The target is a TIR domain-containing protein from Pentapetalae.

Target sequence: MASSSSTRIWNYDVFLSFRGKDTRKTFLSHLHNALITRGIVTFKDDQELHIGDSISDELRGAIQTSRFAIVVISKNYASSRWCLDELRLIMELRMKKEIKVVPIFYGVEPSDVRHQR

Starting binder: MSDEEKIKKFQEEFRKELDKYMKELDEKIKDVLVEAFEVLARELGVERAREIREKSVESIKEQIKER

In silico complex, binder last:
Amino acid sequence: MASSSSTRIWNYDVFLSFRGKDTRKTFLSHLHNALITRGIVTFKDDQELHIGDSISDELRGAIQTSRFAIVVISKNYASSRWCLDELRLIMELRMKKEIKVVPIFYGVEPSDVRHQR
Amino acid sequence: MSDEEKIKKFQEEFRKELDKYMKELDEKIKDVLVEAFEVLARELGVERAREIREKSVESIKEQIKER
């Protein structure tokens, strides 16, 4: 009898994807810190810090081995090529039921109020 | 109703939605989501935070229907 029932390997509980410029730091810091404090293994992807035009194999692997993706969808979240590629991969895995996605639709708030000073 | 009472009601509603639609979600992750949305409610107002929450919950319900 072949034993293959427990071959699923998860490196992360949560893949956290966001665009730092579009989202208030207090919200993001609280979300990330609360995950860490509770022992939730989290890969934090600040799309603002990405260099280059394509997602790396390491980033792709992190997405593919995460149980959940928390995606903070903001005004400019999908405005760059590699952000679209990352989102596309996450949604493909969601359709295959290989990851569960928790979307947070973070509206266009930062530009209509004074910056956090 | 005071702002604190509105936030408390908002949190209770969200927790019930998570318990109902995301039973497989770790209790710790549910706690994190409720806390994060409290931050949103305090910064943006409960009504705006509720709109954000509702869009997120609708997406989650669609995932459940897809099986």
């Amino acid at each position: 009898m072949a034993s293959s029932s427990s071959t699923r390997i998860w490196n992360y509980d949560v893949f956290l994807s966001f665009r730092g410029k579009d989202t208030r730091k207090t919200f993001l810091s609280h979300l990330h810190n609360a995950l860490i404090t509770r022992g939730i293994v989290t890969f934090k992807d600040d799309q603002e810090l990405h260099i280059g035009d394509s997602i790396s194999d390491e980033l792709r692997g992190a997405i593919q081995t995460s149980r959940f993706a928390i995606v903070v969808i903001s005004k400019n979240y999908a405005s760059s090529r590699w952000c679209l590629d990352e989102l596309r991969l996450i949604m493909e895995l969601r359709m295959k039921k290989e990851i569960k996605v928790v979307p947070i639709f973070y509206g266009v708030e930062p530009s209509d109020v004074r910056h956090q000073r | 109703m005071s702002d604190e009472e509105k936030i408390k009601k908002f949190q209770e509603e969200f927790r019930k939605e998570l318990d109902k639609y995301m039973k497989e979600l770790d209790e710790k992750i549910k706690d994190v989501l409720v806390e994060a949305f409290e931050v949103l409610a305090r910064e943006l107002g409960v009504e705006r935070a509720r709109e954000i929450r509702e869009k997120s919950v609708e997406s989650i319900k669609e995932q459940i229907k897809e099986r």

Every structure and binding outcome here is a prediction, with nothing measured experimentally.

A36E/Q63F vs. the starting design: predicted weaker. The mutations add a charge to binder helix 2 and an aromatic ring to helix 3. Neither design docks convincingly, so contacts cannot explain the difference, and the start remains the incumbent.

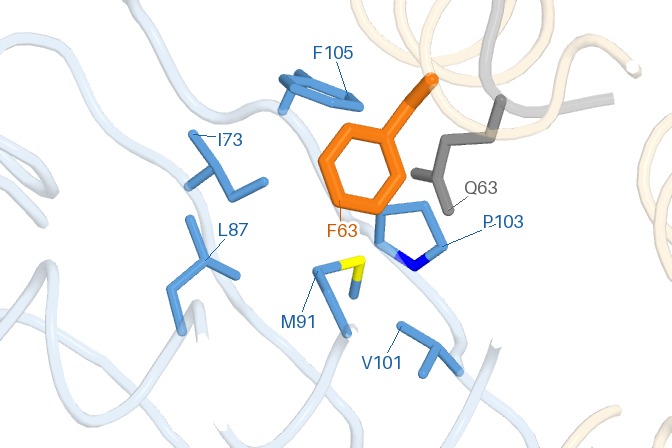
Q63F near target Met91, Val101 and Pro103, with the old binder overlaid on the new pose (old side chain gray, new orange, target blue). In every panel, a dashed line is a polar contact in that particular model; only those that persist from model to model count as bonds in the text.

With L25M/A36S, the binder is predicted to bind far better, and this design becomes the incumbent. A defined interface appears, with loop residue Met25 against target Phe68 and Ser36 against target Leu31. Flexible methionine and small serine may fit these hydrophobic surfaces well, though their contributions cannot be separated.

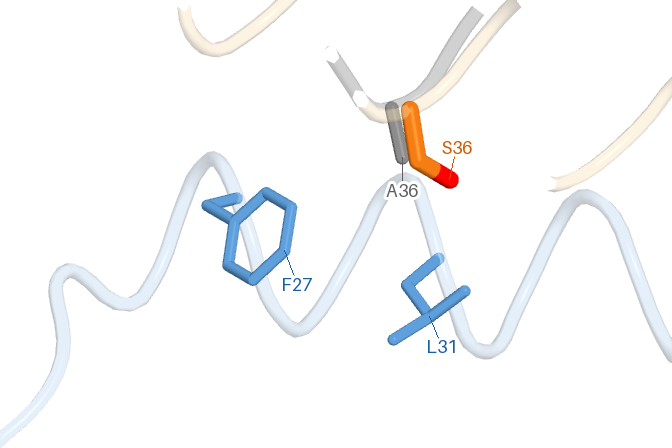
A36S beside target Phe27 and Leu31.

Predicted affinity for I52E/K55Y: badly compromised. In helix 3, Ile52 grazes target Ile104 and Phe105, while Lys55 lies against Phe105. The variant has no reliable placement, perhaps because a carboxylate suits this nonpolar patch poorly or tyrosine crowds it.

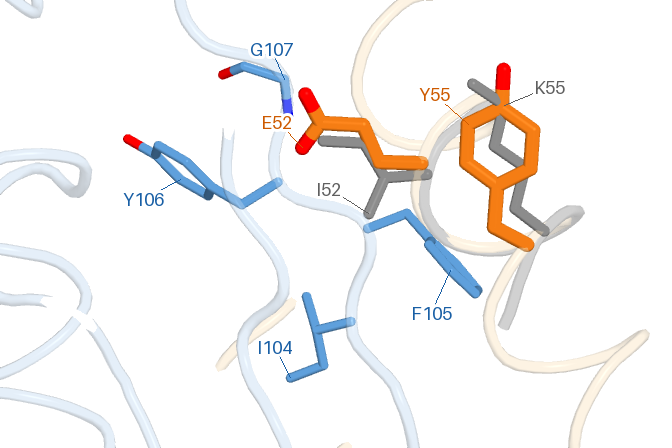
I52E/K55Y overlaid on the earlier pose, near target Ile104, Phe105 and Tyr106.

M25D/V32M/L44Q/R67Y vs. the incumbent: predicted much weaker. Asp25 gives up methionine's contact with target Phe68, and Tyr67 loses arginine's with target Lys97. Gln44 trades a glancing contact with target Arg24 for one with Tyr106. Met32 keeps target Ala34 and Leu35 and adds Leu31 and Ile70, while binder Asp26 gains a salt bridge to target Lys100. These gains may not offset the lost hydrophobic packing at position 25.

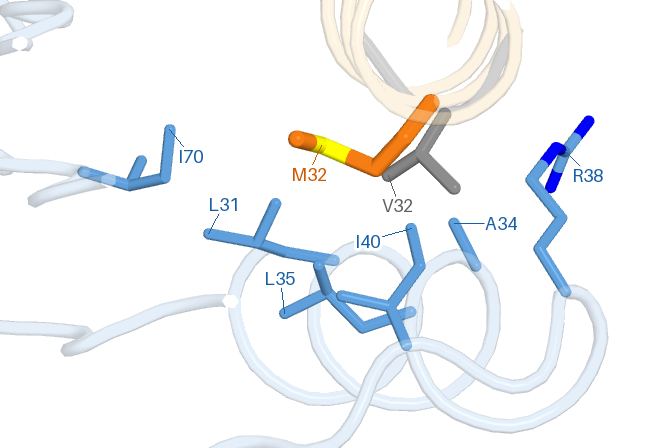
V32M among target Leu31, Ala34, Leu35 and Ile70.

The M22R/S59H design is expected to bind far worse and no longer docks clearly. In the incumbent, Met22 rests against target Lys100 and Ser59 against target Pro103. Arginine could repel that lysine, and histidine may be too large beside the proline.

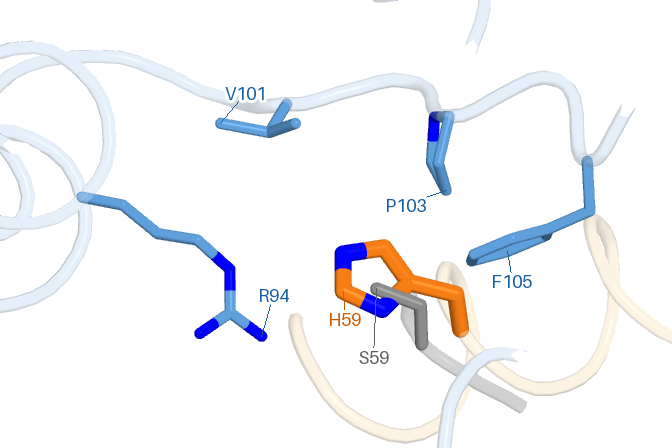
S59H near target Val101, Pro103 and Phe105.

Computed affinity for F37I/R48M: sharply reduced. The pair removes an aromatic ring from against target Ile104 and the charge that forms a salt bridge with target Glu109. Either loss could explain why the binding mode becomes uncertain.

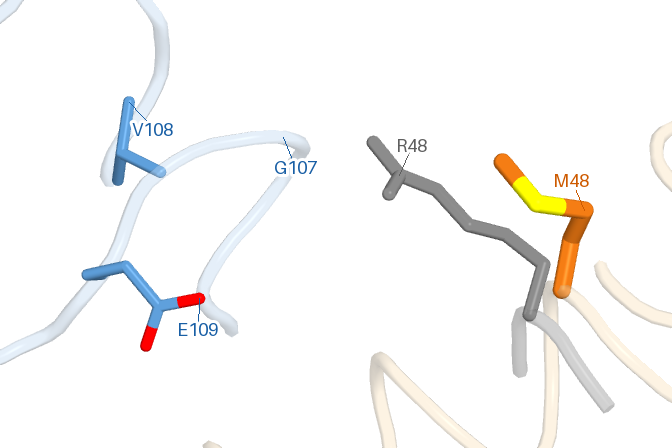
R48M near target Val108 and Glu109.

E35K/S36Y vs. the incumbent: predicted much weaker, with no dependable pose. Binder Glu35 pairs with target Arg38, so lysine probably turns attraction into repulsion. Tyrosine also needs far more room than Ser36 occupies beside target Leu31.

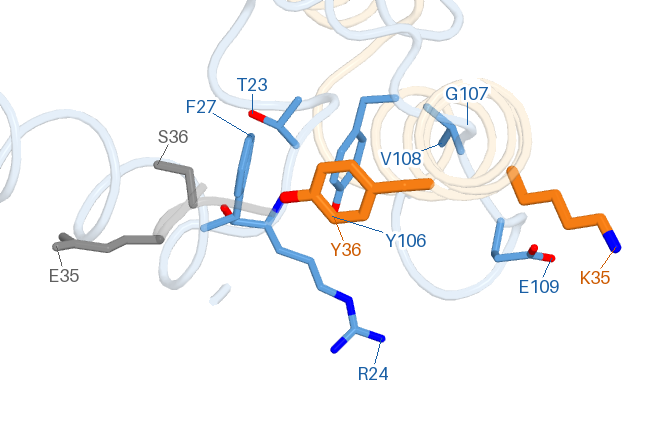
E35K/S36Y overlaid on the earlier pose, near target Arg24, Phe27 and Tyr106.

For I29A/V32M/K55M/E66D, the model predicts far worse binding and cannot settle on a pose. Alanine cannot fill Ile29's place among target Val14, Ile40 and Phe68, and aspartate shortens Glu66's reach toward target Arg94 and Met95. The side chains facing target Ala34, Leu35 and Phe105 change too. Met32 allowed docking earlier, which points toward the other mutations.

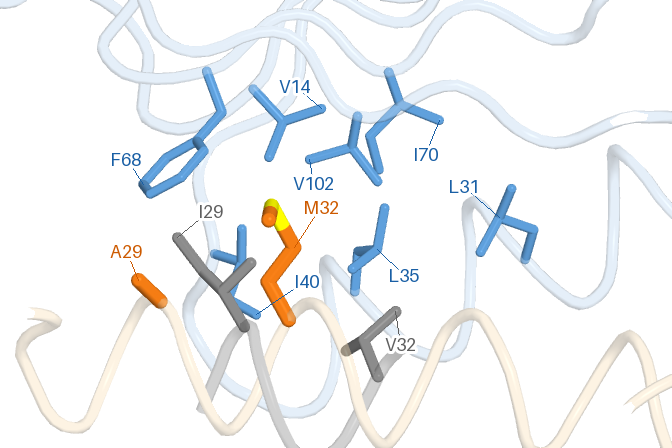
I29A/V32M among target Val14, Leu35, Ile40 and Phe68.

Predicted affinity for M25L/K55A: severely compromised. The binder returns to branched leucine opposite target Phe68 and loses the long chain covering target Phe105. Docking becomes uncertain, as in the start, which hints that Met25 matters, although K55A could be responsible.

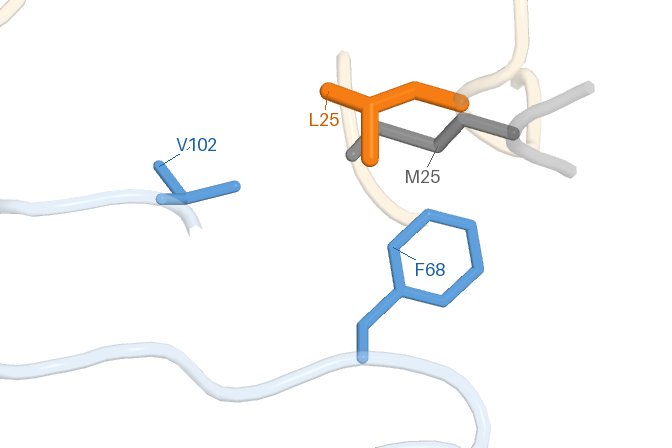
M25L near target Phe68 and Val102.

K28R/L40M vs. the incumbent: predicted stronger, and both mutations carry forward. Arg28 keeps lysine's contact with target Ile40, adds packing against Arg38, and hydrogen-bonds to the backbone of Arg38 and Gly39. Its guanidinium group offers more donors than lysine's amine, a plausible source of the gain. Binder Met40 retains leucine's partners, target Phe27 and Tyr106. An unfavorable approach between binder Asp26 and target Asp13 also disappears.

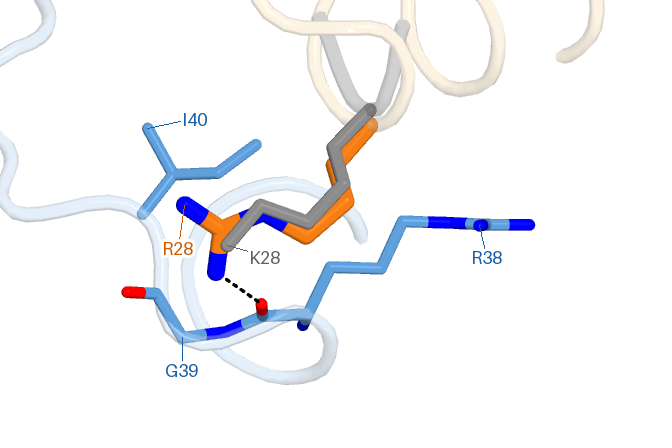
K28R beside target Arg38, Gly39 and Ile40.

The V32I/M40Y design is predicted to bind far worse, with no clear placement. Val32 sits against target Ala34, Leu35 and Arg38, and Met40 against target Phe27 and Tyr106. Both replacements are bulkier, and rigid tyrosine may fit poorly where leucine and methionine are accepted.

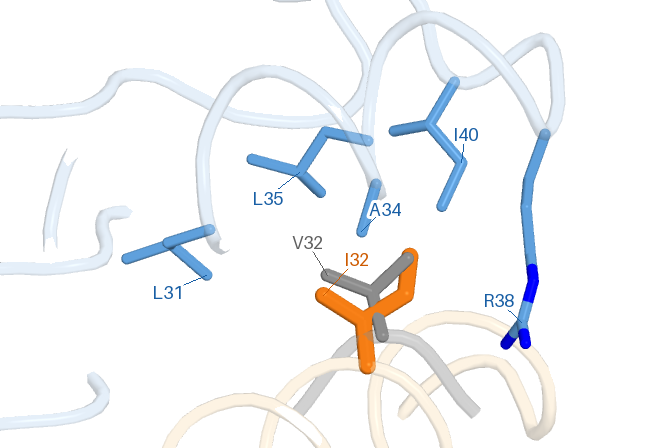
V32I near target Ala34, Leu35 and Arg38.

Expected affinity for K55I/Q63F: greatly diminished, and the pose becomes unreliable. In the incumbent, Lys55 contacts target Phe105 and Pro110 and forms a salt bridge with Glu109. Binder Gln63 lies against target Arg94 and Val101, hydrogen-bonding to the latter's backbone. Neither hydrophobic replacement can offer these polar interactions through its side chain, which may explain the drop.

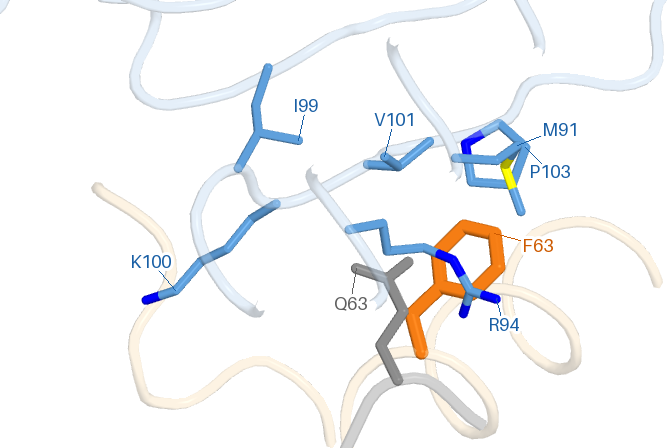
Q63F near target Arg94, Lys100 and Val101.

M22E/F37L vs. the incumbent: predicted much weaker, without convincing docking. Glutamate might seem a good replacement for the methionine beside target Lys100, but it brings no evident rescue. Leucine, like isoleucine earlier, may fail to match Phe37's broad surface against target Ile104.

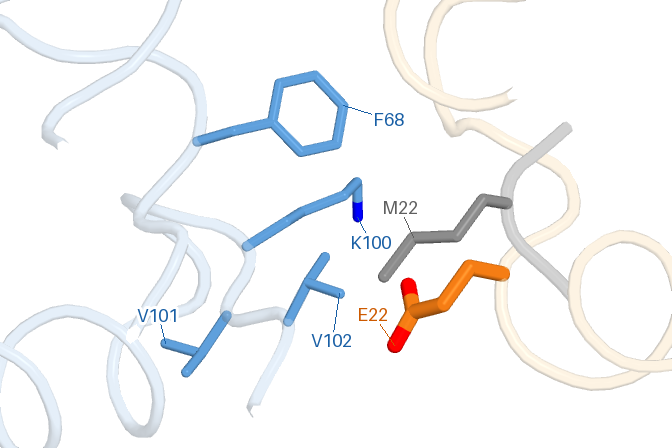
M22E near target Phe68, Lys100 and Val102.

With K16R/S56T/I60M/R67Q, predicted binding is better, making this the new incumbent. Thr56 preserves serine's hydrogen bond to the backbone of target Pro103, and binder Glu66 gains a backbone hydrogen bond to target Lys97. Gln67 only brushes target Lys97 and Lys100, and position 16 stays off the interface. Met60 loses isoleucine's contact with target Val102, and binder Met22 leaves target Lys100. These mixed changes do not clearly explain the improvement.

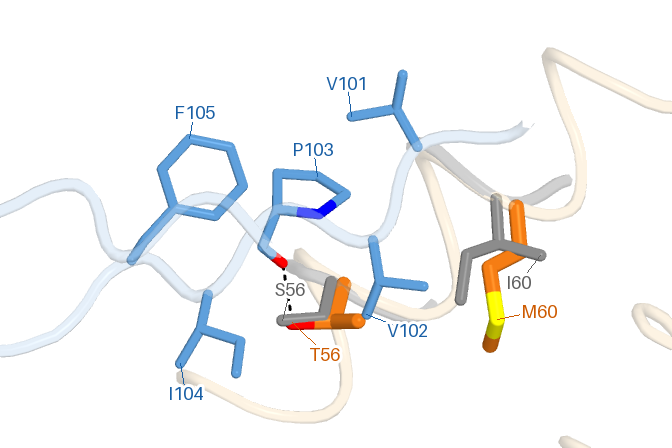
S56T/I60M near target Val102, Pro103 and Ile104.

Predicted affinity for F10L/E17D: essentially unaltered, so the incumbent stays. Both positions lie in helix 1, with no lasting target contact before or after. Elsewhere, binder Lys55 regains target Glu109 and Pro110, while binder Arg28 loses its hydrogen bond to target Gly39.

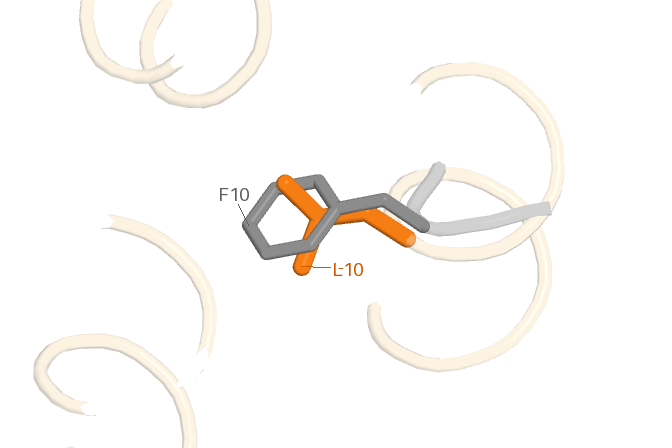
F10L, with no target residue close enough to be drawn.

D26S/R28K vs. the incumbent: predicted much weaker. Ser26 grazes target Phe68, where aspartate has no stable contact. Lys28 keeps target Ile40 but loses arginine's packing against Arg38 and its backbone hydrogen bonds. Binder Asp31 also loses its salt bridge to target Arg38, and binder Glu43 its hydrogen bond to target Tyr106. This supports a role for Arg28, though D26S prevents a clean attribution.

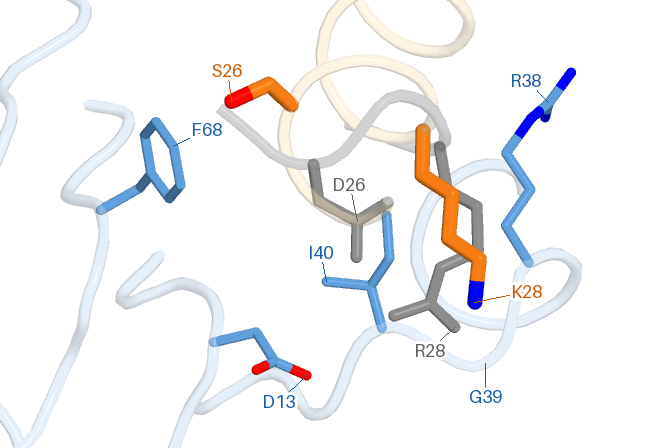
D26S/R28K near target Asp13, Arg38, Gly39 and Phe68.

The best design overall carries K16R/L25M/K28R/A36S/L40M/S56T/I60M/R67Q. It has a confidently modelled interface and is predicted to bind far better than the start.

Final binder: MSDEEKIKKFQEEFRRELDKYMKEMDERIKDVLVESFEVMARELGVERAREIREKTVESMKEQIKEQ

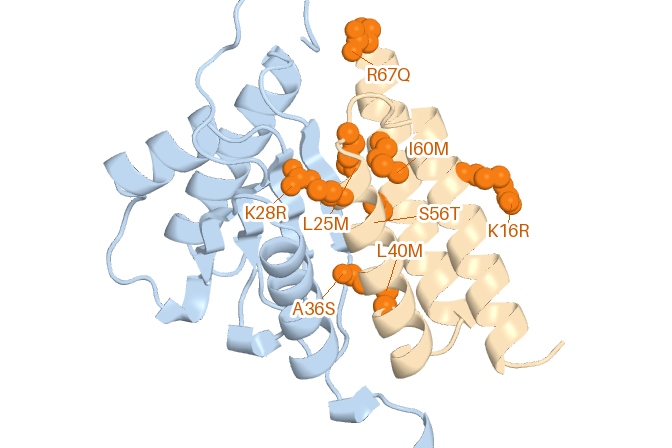
The final complex, with the target pale blue, the binder pale orange and side chains that differ from the start as orange spheres.

The predictions favor a hydrophobic core built on binder helix 2 and the loop before it. Met25 and Ile29 cover target Phe68, Val32 meets target Ala34 and Leu35, and Leu33 meets target Val102. Small Ser36 fits beside target Leu31, aromatic Phe37 covers target Ile104, and flexible Met40 contacts target Phe27 and Tyr106.

Around that core, they favor arginine at binder position 28 for the target backbone at Arg38 and Gly39, acids at 31 and 35 for target Arg38, and Glu43 for target Thr26 and Tyr106. On helix 3, Ile52 and Lys55 cover target Phe105, small polar residues at 56 and 59 meet target Pro103, Gln63 bonds to the backbone of target Val101, and Glu66 pairs with target Arg94.

The predictions disfavor bulk at binder positions 36 and 59, aromatics at 40 and 63, acids at 25 and 52, reversing the charge at 35, shrinking Ile29 or Phe37, and replacing Arg28 or Lys55. Every design combines mutations, so each of these preferences remains an inference.